# Editing a minibinder against the S4 RNA-binding domain of ribosomal protein eS4

The starting design was an 84-residue minibinder that laid a strand and a helix against the S4 RNA-binding domain of small ribosomal subunit protein eS4 from Sulfolobus acidocaldarius.

Target: VPLAILLKYYLKAVDTTREAKRIIFDGKVLVDGKVRRDYKYPVGLMDVVEIPSADLRVRIIPDNVRYLTTINISREDAKYKFVRIMN

Starting design: DDVIIILFGNWAVVAPKGPLSDKSVRTIVMTLNRVLGFERKSREEEIKEIEEMIEGLKKNLGDKPTAREEIKKLEKRLEYLRSQ

Folding the sequences together gives this model.
Amino acid sequence: VPLAILLKYYLKAVDTTREAKRIIFDGKVLVDGKVRRDYKYPVGLMDVVEIPSADLRVRIIPDNVRYLTTINISREDAKYKFVRIMN
Amino acid sequence: DDVIIILFGNWAVVAPKGPLSDKSVRTIVMTLNRVLGFERKSREEEIKEIEEMIEGLKKNLGDKPTAREEIKKLEKRLEYLRSQ
Repeated sequence: VPLAILLKYYLKAVDTTREAKRIIFDGKVLVDGKVRRDYKYPVGLMDVVEIPSADLRVRIIPDNVRYLTTINISREDAKYKFVRIMN
Repeated sequence: DDVIIILFGNWAVVAPKGPLSDKSVRTIVMTLNRVLGFERKSREEEIKEIEEMIEGLKKNLGDKPTAREEIKKLEKRLEYLRSQ
């Protein structure tokens, strides 16, 4: 999921795609603890997206068999990672 | 620099060293449950993953009430799957 789409449609943190692109470009958005300025940056399963200025933190998790959604997480939760163990 | 690694089936949680709050344990448990149901799995694969999740919860979070409740639910699910 592109980062701008996440901000607008999943988080509803902004009203427009232009607004989403602006806050991303301004360095206001972190993915997995790192600032990302690319509005097309791919955000996937278990990634953490933060907008610290808005005190907003979410993790991308499954909603059901096919779909992804977000949940709000605490600052504590943003520090831990889920990783898949390769078999 | 120091982290703890909590194993749950085919997944691991990597967290800073230190105690996890009850809220964080609840979030971890809910997230793992959704991941366990996300991929298509055979009955035998689901049994194995549930067994591993139970072991991980007992070993790493066995003293947490939320984890104990989740273990009970998983054991009930496991019994159902084994009876199929």

Along the binder's second strand and the loop before it, N10, A12 and V14 paired their backbones with target I85, V83 and K81, while binder W11 covered target L45, M46 and F82 through R84. The first helix ran from target E76 and D77, across Y80 and F82, to P62. All structures and outcomes here came from computation and may not reflect real binding.

## Round 1: T27N+F38Y

Against the starting design, T27N+F38Y was predicted to be equivalent. N27 formed a hydrogen bond to target D77, and Y38 extended the ring's contacts to target L45 and R66. However, binder E39 lost its salt bridge to target R84, and binder R40 approached the like-charged target R66. Gains and losses may have cancelled, and the starting design remained the parent sequence.

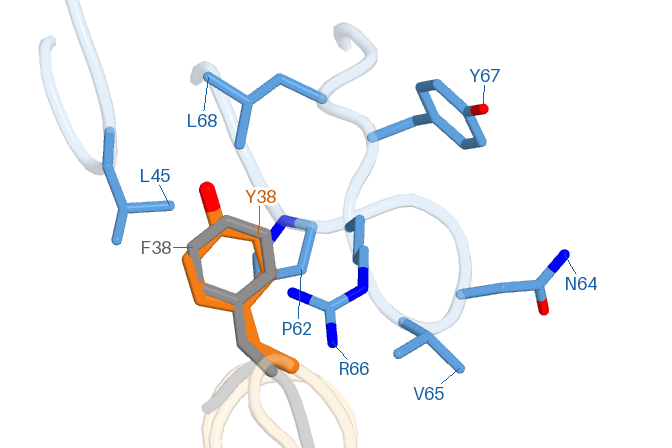
F38Y near target L45, P62, V65, R66 and L68, with the old side chain gray, the new one orange and target residues blue. Throughout, dashed lines are the polar contacts of just the one model drawn; some don't hold up in repeat predictions, and the text doesn't count them.

## Round 2: V14I+R40A+K64Y

The V14I+R40A+K64Y variant had weaker predicted binding than the parent sequence and was dropped. Binder V14 had paired with target K81, whereas R40 and K64 lay in binder loops without lasting target contacts. The variant could not be placed reliably, leaving the cause unclear.

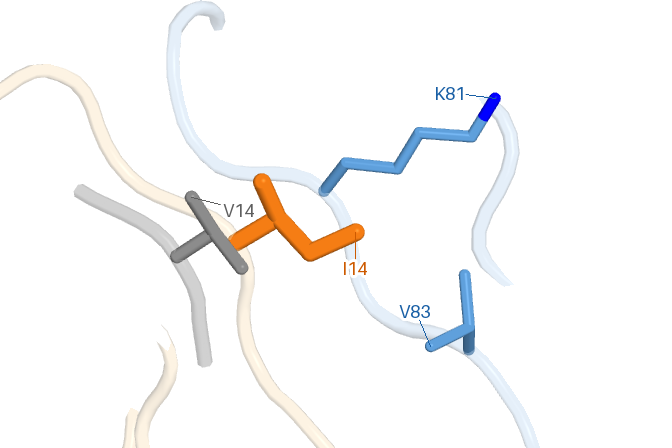
V14I beside target K81 and V83.

## Round 3: T27F+L32F+E39N

With T27F+L32F+E39N, modelled binding weakened, and the edits were discarded. No dependable structure emerged. New rings might have crowded the helix where binder T27 grazed target Y80 and L32 met target F82, and neutral N39 could not preserve the salt bridge to target R84.

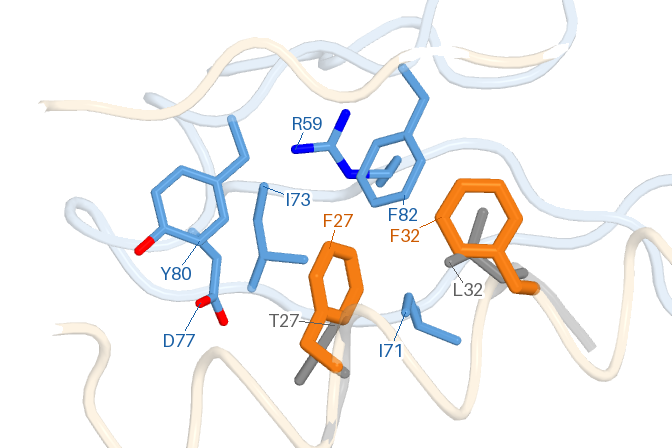
T27F and L32F near target I71, D77, Y80 and F82.

## Round 4: N10Y+W11Y+I28F

N10Y+W11Y+I28F yielded a binder expected to hold more loosely, and was set aside. Its placement was uncertain. Tyrosine may have covered less of the patch beneath binder W11, or the rigid F28 may have fitted poorly against target Y80 and F82.

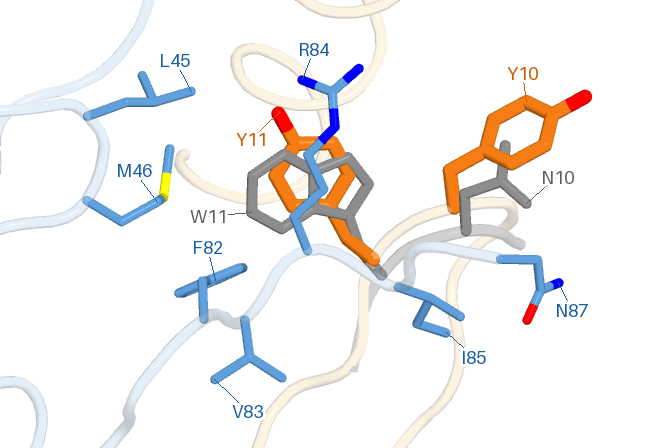
W11Y and N10Y near target L45, M46 and F82 through I85.

## Round 5: N10A+V14Y+L32W

The N10A+V14Y+L32W variant was predicted to bind less strongly than the parent sequence, which was retained. Binder N10 and V14 had bonded through backbone atoms that their replacements also possessed. Added bulk on the strand or over target F82 was a possible cause, but no trustworthy complex was available to check.

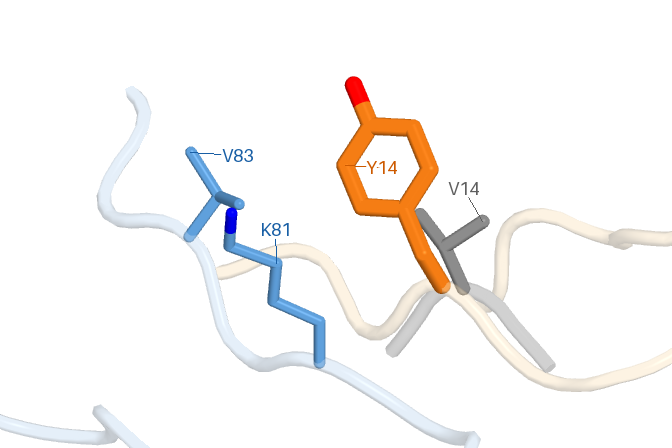
V14Y beside target K81 and V83.

## Round 6: V14I+I28M

Compared with the parent sequence, V14I+I28M was stronger in predicted binding and replaced it. I14 kept the backbone bond to target K81 and, one carbon larger, reached target V83. Like valine, isoleucine is beta-branched and suits a strand. M28 still lay against target Y80 and F82, and binder S24 gained packing with target E76. Neither edit was tested alone, but the result suggested that round 2 had suffered from its loop edits.

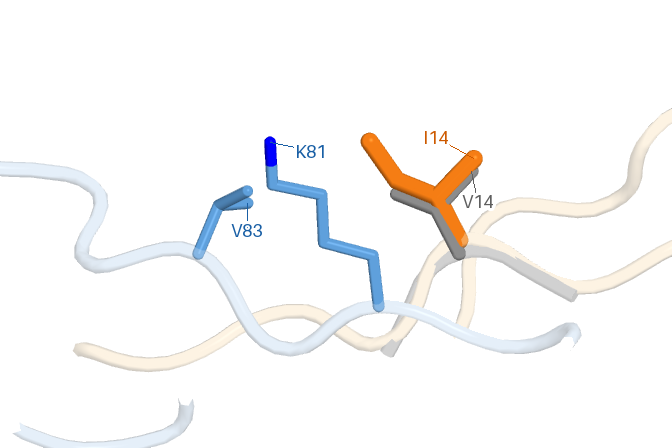
V14I with target K81 and V83.

## Round 7: L7N+F38Y+L61F

The computed binding of L7N+F38Y+L61F exceeded that of the parent sequence, and all three edits were carried forward. The contacts did not explain why. Binder position 7 still only brushed target I85, position 61 stayed off the interface, and the ring at 38 kept target P62 while losing R66.

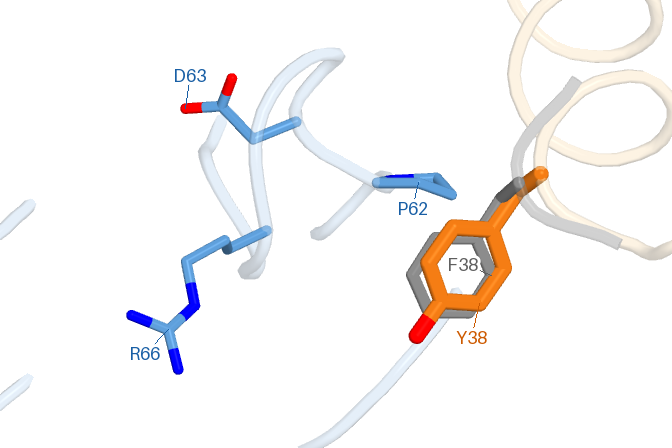
F38Y near target P62, D63 and R66.

## Round 8: N10Y+W11I

With N10Y+W11I, predicted binding held steady, and the parent sequence stood. Y10 lost the backbone bond to target I85, and I11 retained only target F82 from the tryptophan's broad footprint. Binder L20 and S21 let go of target E76, while binder A15, L20 and S24 engaged target Y80, a rearrangement that may have compensated.

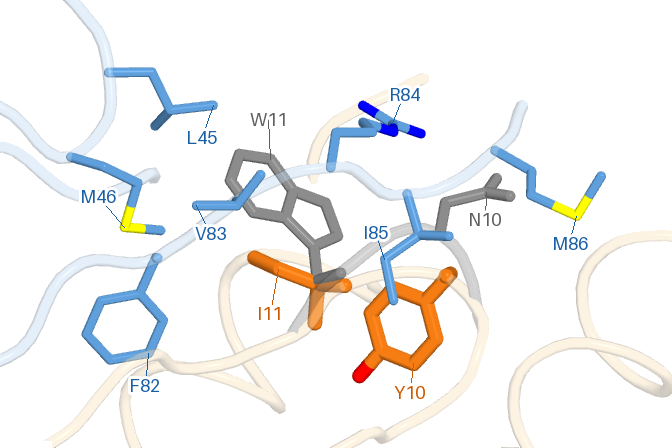
W11I and N10Y near target L45, M46 and F82 through M86.

## Round 9: D22E+T27N+G37I

Applying D22E+T27N+G37I gave a slightly looser binder in the prediction, so it was not kept. N27 again bonded to target D77, E22 made no stable contact, and I37 merely grazed target V65. Binder Y38 gained packing, but M30 left target I61 and I71 and L20 left target E76, losses that perhaps outweighed the gains.

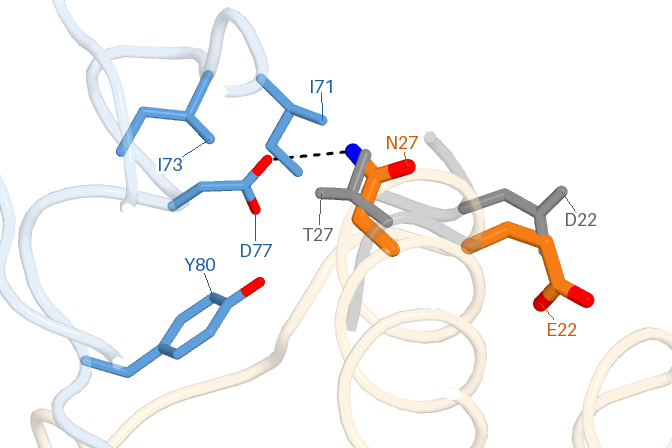
T27N and D22E with target I71, I73, D77 and Y80.

## Round 10: V13I+S24K

The V13I+S24K variant was expected to bind far less strongly than the parent sequence and was rejected. No reliable arrangement was found. Lysine might seem suited to the acidic target E76 and D77, but the small binder S24 already hydrogen-bonded to both, and a long chain may not have fitted. I13 could also have crowded target Y80 and F82.

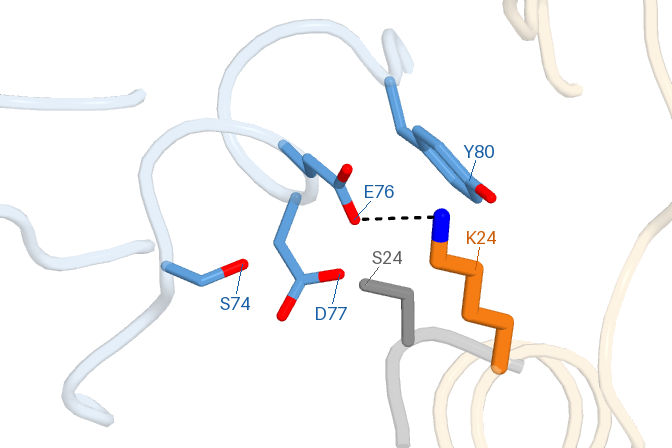
S24K near target S74, E76, D77 and Y80.

## Round 11: V35L+K64L

Set against the parent sequence, V35L+K64L showed stronger modelled binding and took its place. L35 kept valine's contacts with target M46 and P62 and also reached L45 and F82, while binder Y38 gained target L45 and L68. Binder L64 made no sustained contact. Fuller coverage of the hydrophobic patch by the longer side chain at 35 was a plausible reason, although the edits were not separated.

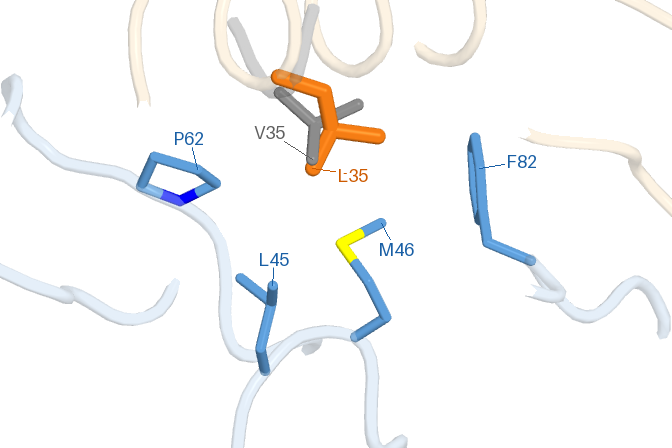
V35L among target L45, M46, P62 and F82.

## Round 12: W11I+R40W

For W11I+R40W, predicted binding was far weaker than that of the parent sequence, which stayed. I11 gave up target L45, M46 and V83, and W40 found no steady partner. Despite new contacts with target Y80 and K81, binder T31 lost target M46 and E39 lost its bridge to target R84. Because W11I had been tolerated in round 8, the drop may have reflected R40W or the different surrounding sequence.

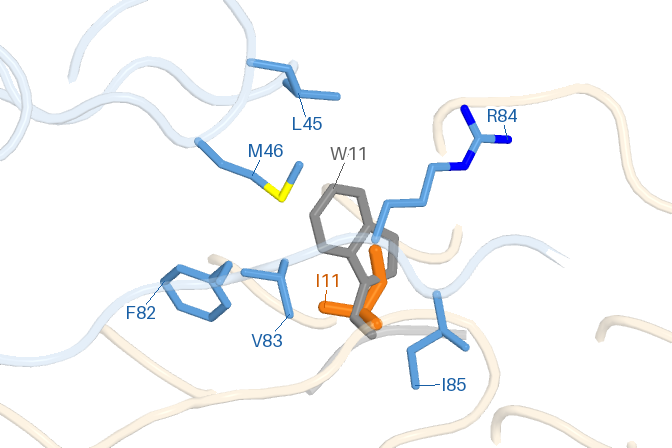
W11I near target L45, M46 and F82 through I85.

## Round 13: I14Q+Y38E

With I14Q+Y38E, computed binding weakened sharply, and neither edit was kept. The complex could not be modelled with confidence. Polar glutamine probably suited target V83 less well than isoleucine, and glutamate put a charge where a ring had met the nonpolar target L45, P62, V65 and L68.

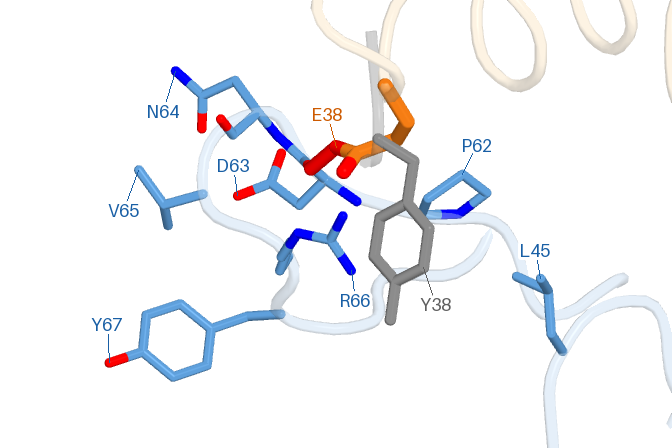
Y38E near target L45, P62, V65 and R66.

## Round 14: A12I+M30T

A12I+M30T produced a binder predicted to be much looser, and was discarded. Its position on the target was unresolved. Binder A12 had paired with target V83 and rested against I85, so extra bulk might have pried the strands apart. The shorter T30 might also have failed to reach target I61.

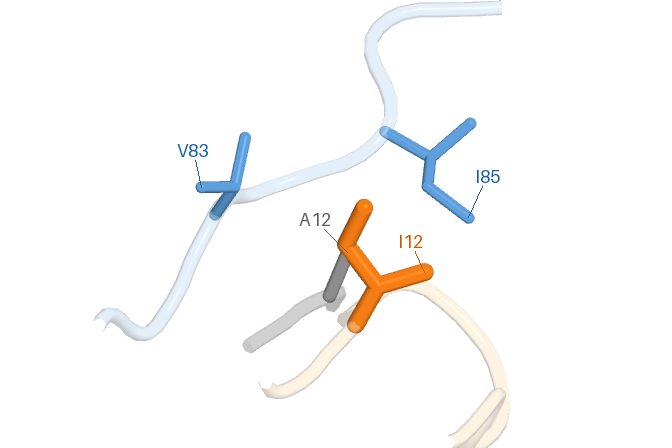
A12I beside target V83 and I85.

## The final design: L7N+V14I+I28M+V35L+F38Y+L61F+K64L

The best design came from round 11. It was predicted to bind far more strongly than the start, with moderate confidence in its interface.

Final design: DDVIIINFGNWAVIAPKGPLSDKSVRTMVMTLNRLLGYERKSREEEIKEIEEMIEGLKKNFGDLPTAREEIKKLEKRLEYLRSQ

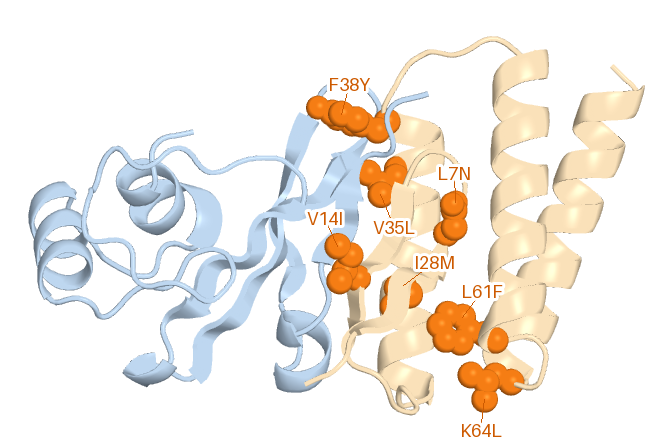
The final complex, with the target pale blue, the binder pale orange and side chains that differ from the start as orange spheres.

## What this target wants from a binder

The predictions favored backbone pairing of binder positions 10, 12 and 14 with target I85, V83 and K81, with small alanine at 12, valine at 13 and isoleucine at 14. Tryptophan at 11 gave broad coverage, though it was replaceable in one setting.

On the binder's helix, they favored flexible nonpolar side chains at 28, 30, 32 and 35 and an aromatic ring at 38, covering the surface around target L45, M46, I61, P62 and F82. Polar contacts flanked this core, with binder S21 and S24 at target E76 and D77, binder R34 at the backbone of target P62, and binder E39 at target R84.

They disfavored variants with added bulk at binder positions 12, 13, 24 or 32, tyrosine or glutamine at 14, or a negative charge at 38. Each of these came with other edits, so the individual cautions remain inferences.